# Side-chain swaps in a minibinder for molybdenum cofactor guanylyltransferase

The target is molybdenum cofactor guanylyltransferase from Ekhidna, possibly a single domain of it. The site consists mostly of loops and helices, mixing charged and nonpolar side chains.

Target sequence: MVLMGGQSSRMGTDKSALNYHGKPQVEYLFDLLRSKLPKSFVSVRKGQSVGFTDHVIEDSLDTKGPINGIISAMRAHPDKSWLVLAVDLPFVTEQTIDHLIKNRDQTALGTSLATQETGLPEPLIAIWEAHARPVLEEFHIEHDMRCPRKFMMNHEVHLAHPQDDQELYNANNPDEYEFAKSLIQ

Starting 66-residue binder: QRKLGGIDADALTEEARRLYRKYPDRKSFFFEVEGKEIILDLYQGGWYLMVQDDEDNRALEVDLLQ

A model of the two together, with the target as the first chain:
Amino acid sequence: MVLMGGQSSRMGTDKSALNYHGKPQVEYLFDLLRSKLPKSFVSVRKGQSVGFTDHVIEDSLDTKGPINGIISAMRAHPDKSWLVLAVDLPFVTEQTIDHLIKNRDQTALGTSLATQETGLPEPLIAIWEAHARPVLEEFHIEHDMRCPRKFMMNHEVHLAHPQDDQELYNANNPDEYEFAKSLIQ
Amino acid sequence: QRKLGGIDADALTEEARRLYRKYPDRKSFFFEVEGKEIILDLYQGGWYLMVQDDEDNRALEVDLLQ
């Protein structure tokens, strides 16, 4: 599932529409996931659509942030596990996704990439297991927690390192966009 | 200057250091800056700042011993 995200105040535009690879970033990441998984979806705001697929998961909570999309997908398809990608990951490739899938631990609550430099989990380049849903819903609903990274830090998910930490680079402002674009194009 | 969740990283770091000096045995802190909820956690020997509603889903490593 690709997280559509919101309009970024720092980027001044919709990050999902940025073009690193010759198409909108959301479509690029969706096409990568379609090549590896039996079904792929875009996480969108309520009533939102995208032009390249009708496979969407609408936000079903009033919560801000990516936890809404993750819980909403788990609720819509309660027996499915989810490979989650944020759109602000310009250096994600087919090999990044293959490596994450290869290292999946289905017995854990999820499997996350983590940089070699810090070991910190990246919850929006990760697999979230179907059986994590009750734990994630308790975390959010009972304890008013909204940070998916905090969830993964507290719940000892399986961590895997990328081949190159650059694969986990986030682009969240115009300078970071131009930097990433200059290395890709 | 580096920012986290739209807040100056230096402002967050200064408040994190203040709280750590006051409660050095804690492994987790929750506090508010500029109307936003901030998490400061010890994780695998490092201290990390996060903003609960951060649209960018970032974390910032901080040195609390300075």

Every structure and binding outcome here is computed, not measured. Each round applies swaps to the incumbent, the best design so far.

## Round 1: p.Tyr48Trp, p.Met50Asp, p.Ala59Gln

Q: Binder Tyr48 rests on target Leu120, Met50 on target Cys147, Arg149 and Met153, and Ala59 on target Arg149. Is predicted binding worse or better with these swaps?

A: Far worse, so the starting design stays. No reliable pose emerges, but placing aspartate against a partly nonpolar patch may contribute.

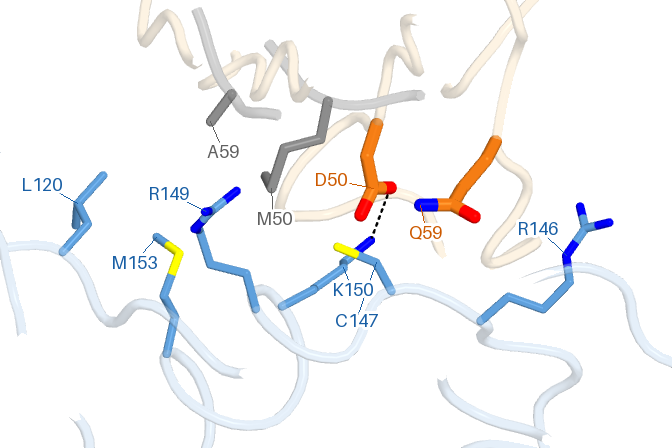
Swaps p.Met50Asp and p.Ala59Gln, old side chains gray and new orange, with target Cys147, Arg149 and Met153 in blue. In every panel, a dashed line is a polar contact in that particular model; a bond that most other predictions lack is treated as absent in the text.

## Round 2: p.Lys3Gln, p.Gln44Thr, p.Asp53Ile

Q: Binder Lys3 has no steady contact, Gln44 grazes target Thr118 and Gly119, and Asp53 salt-bridges target Arg146. Do these swaps weaken predicted binding?

A: Yes, greatly, and they are dropped. The variant cannot be placed confidently; losing the salt bridge is one possible cause.

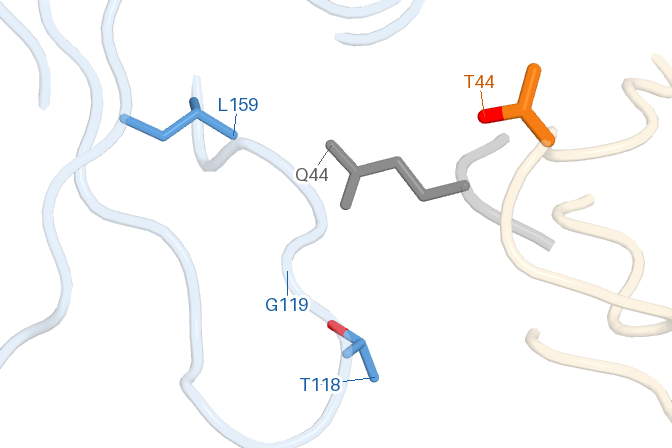
Swap p.Gln44Thr, overlaid on the earlier pose, with target Thr118, Gly119 and Leu159.

## Round 3: p.Phe30Ile, p.Tyr43Phe, p.Gln44Arg

Q: Binder Phe30 touches target Met145, Tyr43 covers target Leu120, Pro121 and Met153, and Gln44 grazes target Thr118 and Gly119. What do these swaps do to binding?

A: They enhance predicted binding and are kept. Those contacts persist, Arg44 also brushes target Leu159, and binder Glu55 meets target Gly6. Such small changes do not clearly explain the gain.

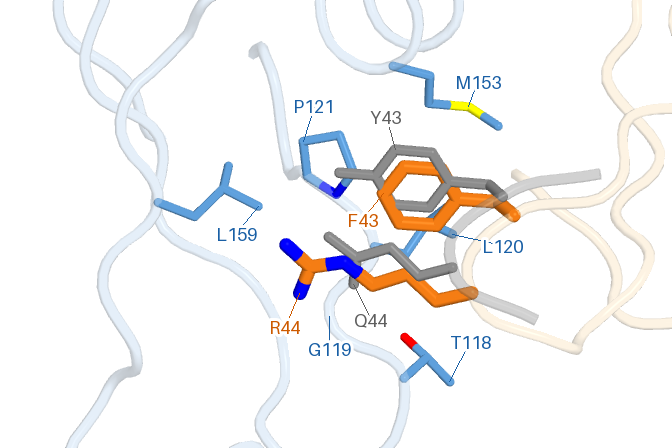
Swaps p.Tyr43Phe and p.Gln44Arg with target Leu120, Pro121, Met153 and Leu159.

## Round 4: p.Ile7Val, p.Glu14Ala, p.Arg18Glu

Q: Binder loop residue Ile7 and helix residues Glu14 and Arg18 lack steady target contacts. Gain, loss or no change?

A: A predicted gain, giving a new incumbent. The replacements also lack steady contacts, while binder Gln52 loses a hydrogen bond to target Cys147 and Glu55 leaves target Gly6. The contacts leave the improvement unexplained.

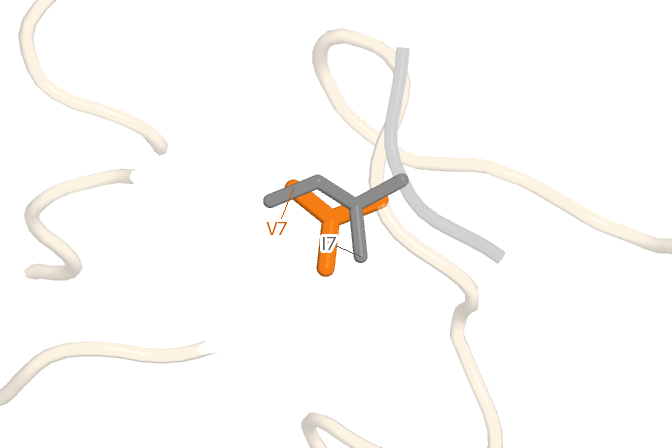
Swap p.Ile7Val, with no target residue close enough to draw.

## Round 5: p.Arg44Thr, p.Glu55Asn, p.Asp56Tyr

Q: Binder Arg44 and Glu55 only skim the target, while Asp56 salt-bridges target Lys15, touches Asn172 and lies near like-charged Asp88. Does this variant gain or lose affinity?

A: It loses much predicted affinity, and the incumbent stays. No dependable pose results; tyrosine may be too bulky for this charged spot.

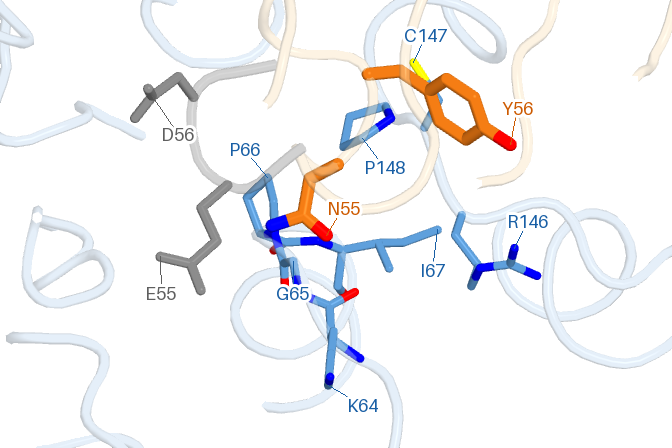
Swaps p.Asp56Tyr and p.Glu55Asn, overlaid on the earlier pose, with target Lys64, Pro66 and Arg146.

## Round 6: p.Met50Glu, p.Arg58Asp

Q: Binder Met50 lies against target Cys147, Arg149 and Met153. Binder Arg58 hydrogen-bonds to target Asn170 and salt-bridges Glu176. Is modelled binding worse or better with two acids?

A: Worse, so neither is kept. Glu50 pairs with target Arg149 but leaves Met153. Asp58 pairs with target Arg10 but approaches negative Asp88. The new salt bridges apparently cannot repay the lost interactions.

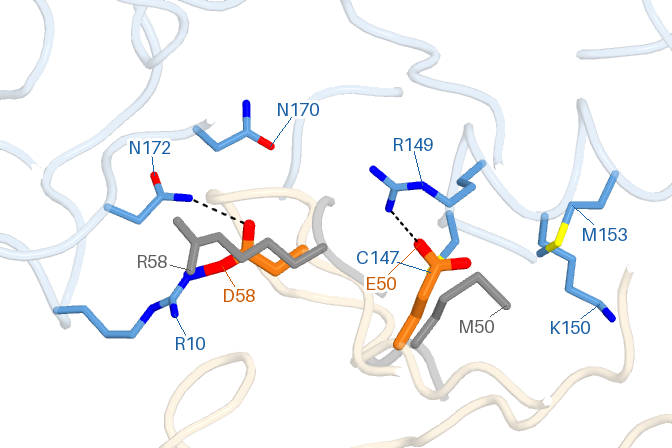
Swaps p.Arg58Asp and p.Met50Glu with target Arg10, Arg149, Met153 and Asn172.

## Round 7: p.Val51Thr, p.Glu61Pro

Q: Binder Val51, in the third strand, has no steady contact, and loop residue Glu61 grazes target Thr118. Do these swaps make a weaker binder?

A: No, a predicted stronger one, which becomes the incumbent. Thr51 brushes target Cys147; Pro61 has no steady partner. Binder Ile39 gains packing with target Cys147, Met50 with target Lys150, and Asp54 salt-bridges target Arg149, though Asp53 loses its bridge to target Arg146. The benefit may come indirectly, through better-seated neighbors.

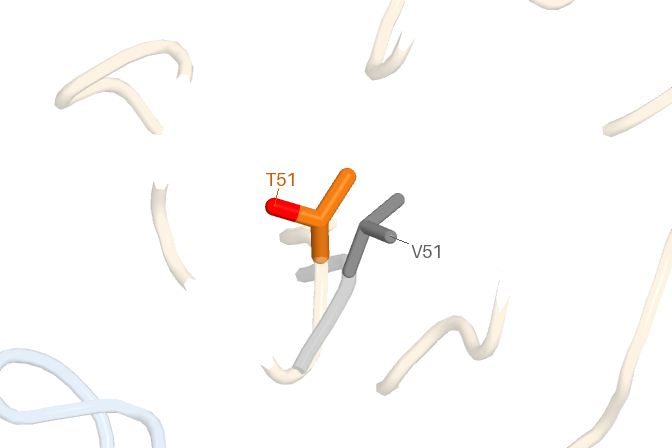
Swap p.Val51Thr, with no target residue close enough to draw.

## Round 8: p.Phe43Tyr, p.Gln52Asn

Q: Binder Phe43 covers target Gly119 through Pro121 and Met153. Binder Gln52 leans on target Met145 and Arg146 and hydrogen-bonds to the Arg146 and Cys147 backbone. What happens to binding?

A: Predicted binding is about unchanged, and the incumbent stays. Tyr43 adds a hydrogen bond to target Gly119; the shorter Asn52 keeps the hydrogen bonds but loses packing. These effects may be small or may cancel.

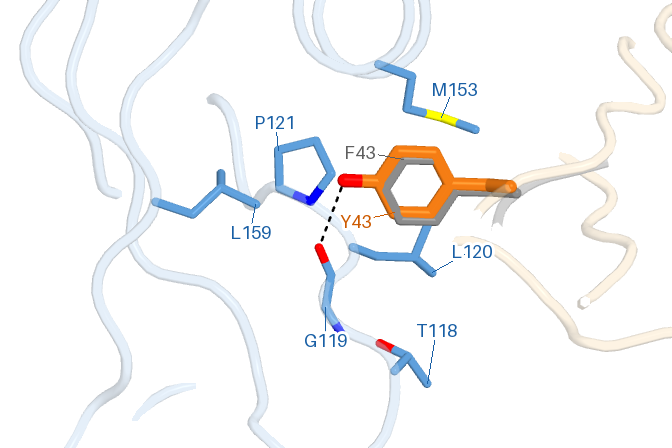
Swap p.Phe43Tyr with target Gly119, Leu120, Pro121 and Met153.

## Round 9: p.Leu4Asp, p.Glu55Asp, p.Ala59Leu

Q: In the binder's loops, Leu4 grazes target Arg10, Glu55 rests on target Lys64, and Ala59 skims target Leu120 and Arg149. Gain, loss or no change?

A: A large predicted loss; all are discarded. Asp4 still grazes, Asp55 hydrogen-bonds to target Gly6, and Leu59 packs more closely. However, binder Phe43 and Met50 lose some packing, and Gln52 loses its backbone bond to target Cys147. Leucine's bulk might displace the binder.

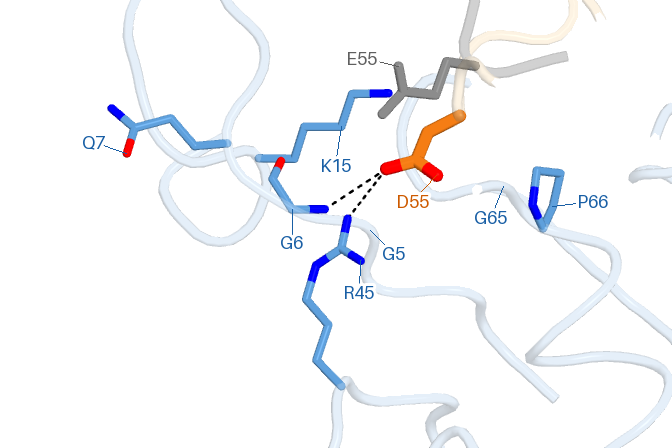
Swap p.Glu55Asp with target Gly6, Lys15 and Pro66.

## Round 10: p.Glu37Lys, p.Arg58Lys

Q: Binder Glu37 salt-bridges target Arg146. Binder Arg58 salt-bridges target Glu176 and hydrogen-bonds to Asn170 and Asn172. Does this variant gain or lose affinity?

A: Computed affinity falls sharply, so the incumbent holds. Lys37 has no steady contact, and Lys58 makes only glancing ones. Target Arg146 probably repels the reversed charge, while lysine lacks arginine's branched hydrogen-bonding group.

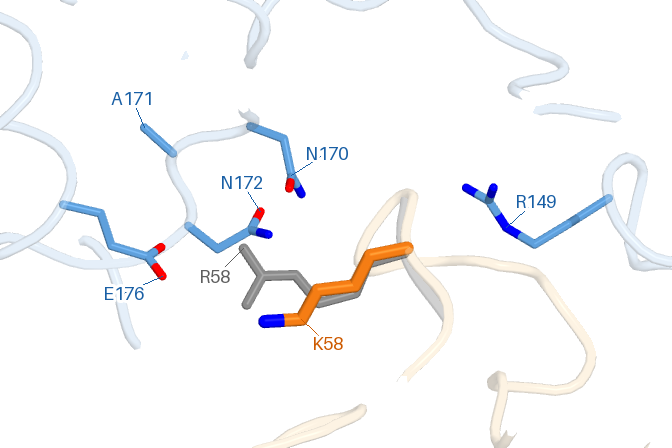
Swap p.Arg58Lys with target Asn170, Asn172 and Glu176.

## Round 11: p.Phe43Trp, p.Gln52Leu, p.Glu55Arg

Q: Binder Phe43 covers the target's Leu120 patch, Gln52 bonds to target backbone, and Glu55 touches target Lys64. Is predicted binding worse or better after these swaps?

A: Far worse; none is kept. Trp43 retains the patch and Arg55 reaches target Met4 and Pro66, but Leu52 merely touches target Arg146. Binder Ile30, Ile39 and Met50 lose packing, suggesting that the lost hydrogen bonds help seat the sheet.

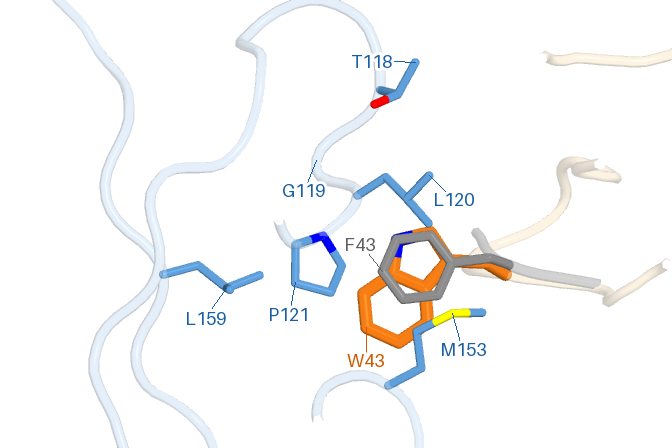
Swap p.Phe43Trp with target Leu120, Pro121 and Met153.

## Round 12: p.Lys3Glu, p.Phe43Tyr

Q: Binder Lys3 brushes target Arg10, and Phe43, on the second strand, covers the target's Leu120 patch. Do these swaps make a weaker binder?

A: No, predicted binding is about the same, and the incumbent remains. Glu3 has no steady contact, and Tyr43 again bonds to target Gly119's backbone. Either ring seems suitable, perhaps because the hydroxyl merely trades water for another partner.

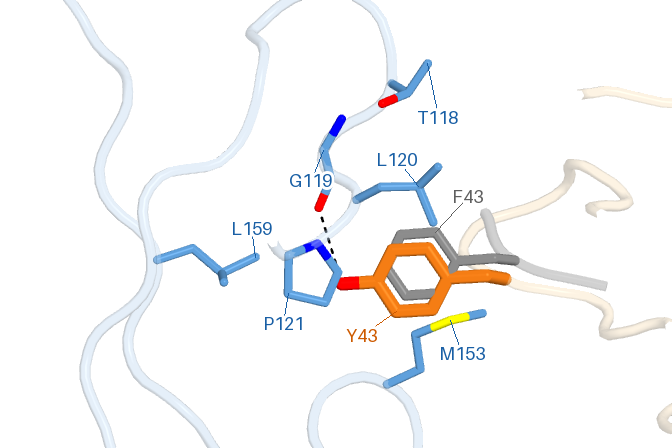
Swap p.Phe43Tyr with target Gly119, Leu120 and Met153.

## Round 13: p.Asp56Ile, p.Arg58Asp

Q: Binder Asp56's backbone and Arg58 both hydrogen-bond to target Asn170 and Asn172; Arg58 also pairs with target Glu176. What do these swaps do to binding?

A: They severely impair modelled binding and are dropped. Ile56 touches target Asn172 and Asp58 hydrogen-bonds to it, but their links to target Asn170 and Glu176 vanish. Dismantling this polar network is the likely cost.

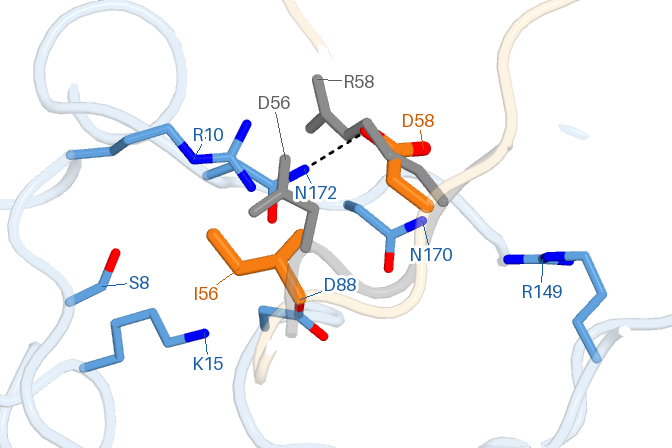
Swaps p.Asp56Ile and p.Arg58Asp with target Asp88, Asn170 and Asn172.

## Round 14: p.Arg44Gln, p.Gln52Thr, p.Asp53Leu

Q: Binder Arg44 and Asp53 make glancing contacts, while Gln52 grips target Met145 through Cys147. Gain, loss or no change?

A: A large predicted loss; the incumbent stands. Gln44 grazes target Gly119, Leu53 meets target Lys64 and Arg146, and Thr52 keeps only the backbone bond to target Cys147. Threonine may be too short to replace glutamine's amide.

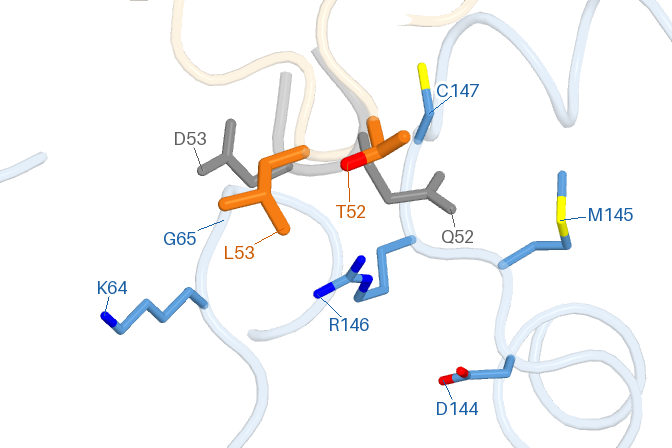
Swaps p.Asp53Leu and p.Gln52Thr with target Lys64, Arg146 and Cys147.

## Round 15: p.Gln52Tyr, p.Asp53Tyr

Q: Binder Gln52 bonds to target Arg146 and Cys147, and Asp53 skims target Lys64 through Pro66 and Arg146. Does the double-tyrosine variant gain or lose affinity?

A: It loses predicted affinity heavily and is set aside. Tyr52 touches both partners without hydrogen bonds, and Tyr53 grazes target Gly65 and Pro66. The binder's sheet loses packing, possibly because the rings crowd this loop.

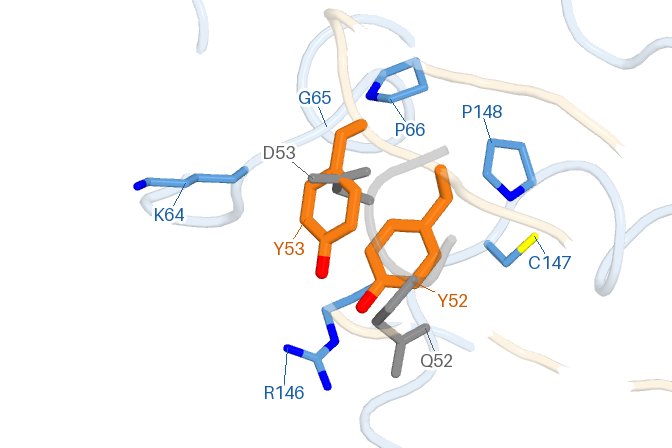
Swaps p.Gln52Tyr and p.Asp53Tyr, the old binder overlaid on the new pose, with target Pro66, Arg146 and Cys147.

## Round 16: p.Gln52His, p.Asp53His

Q: Binder Gln52 holds the target backbone, and Asp53 touches only lightly. Is computed binding worse or better with two histidines?

A: Far worse, leaving the incumbent in place. His53 contacts target Pro66 and Pro148 and hydrogen-bonds to Arg149, but His52 only rests on target Arg146. The added contacts seemingly cannot replace glutamine's bonds.

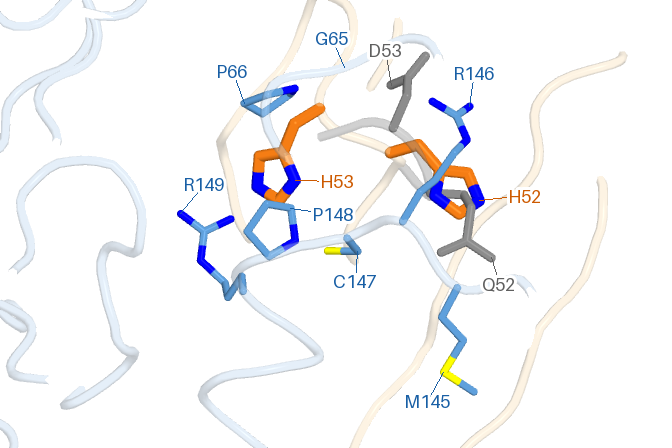
Swaps p.Asp53His and p.Gln52His with target Pro66, Arg146, Pro148 and Arg149.

## Round 17: p.Phe43Arg, p.Arg44Glu, p.Asp53Asn

Q: Binder Phe43 covers target Gly119 through Pro121 and Met153, while Arg44 and Asp53 skim the surface. Do these swaps weaken predicted binding?

A: Yes, and they are not kept. Arg43 hydrogen-bonds to target Met153's backbone but leaves Gly119 and Pro121. Glu44 has no steady contact, and Asn53 still skims. This largely nonpolar patch probably prefers a ring.

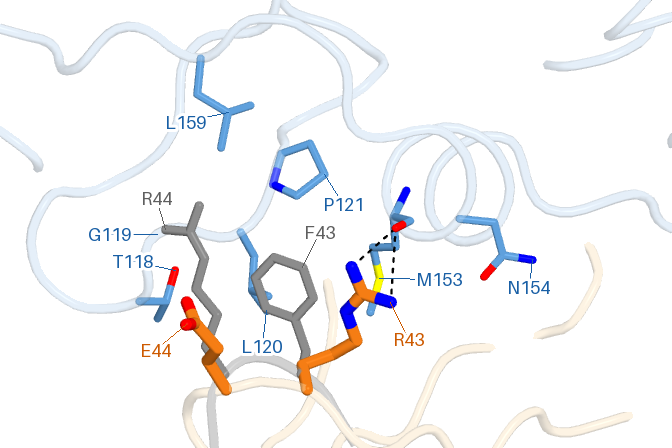
Swaps p.Phe43Arg and p.Arg44Glu with target Leu120, Pro121 and Met153.

## The overall best design

The round 7 design is predicted to bind far better than the start. It carries p.Ile7Val, p.Glu14Ala, p.Arg18Glu, p.Phe30Ile, p.Tyr43Phe, p.Gln44Arg, p.Val51Thr and p.Glu61Pro.

Final sequence: QRKLGGVDADALTAEARELYRKYPDRKSFIFEVEGKEIILDLFRGGWYLMTQDDEDNRALPVDLLQ

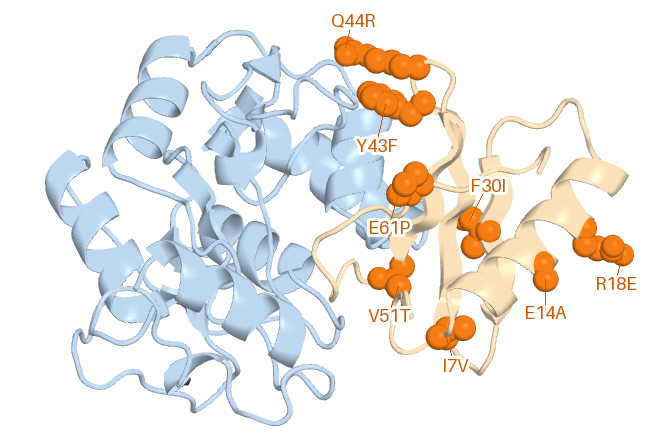
The final complex, target pale blue and binder pale orange, with side chains changed from the start as orange spheres.

## What this target wants

Because the swaps come in groups, preferences at single positions are inferences. On the binder's sheet, the predictions favor nonpolar packing: phenylalanine or tyrosine at 43 and Tyr48 against target Leu120, Ile30 against target Met145, and Ile39 and Met50 against target Cys147 and Lys150. Alongside, binder acids Glu37 and Asp41 complement target Arg146 and Lys150.

In the following loop, they favor an amide at binder position 52 to bond with target backbone, Asp54 facing target Arg149, and Asp56, Asn57 and Arg58 forming a polar network around target Asn170.

The predictions disfavor variants with acids at binder position 50, lysine at 37, aromatic or nonpolar side chains at 52 or 56, or lysine or aspartate at 58. Above all, they argue against adding new contacts at the expense of this packing and hydrogen bonding.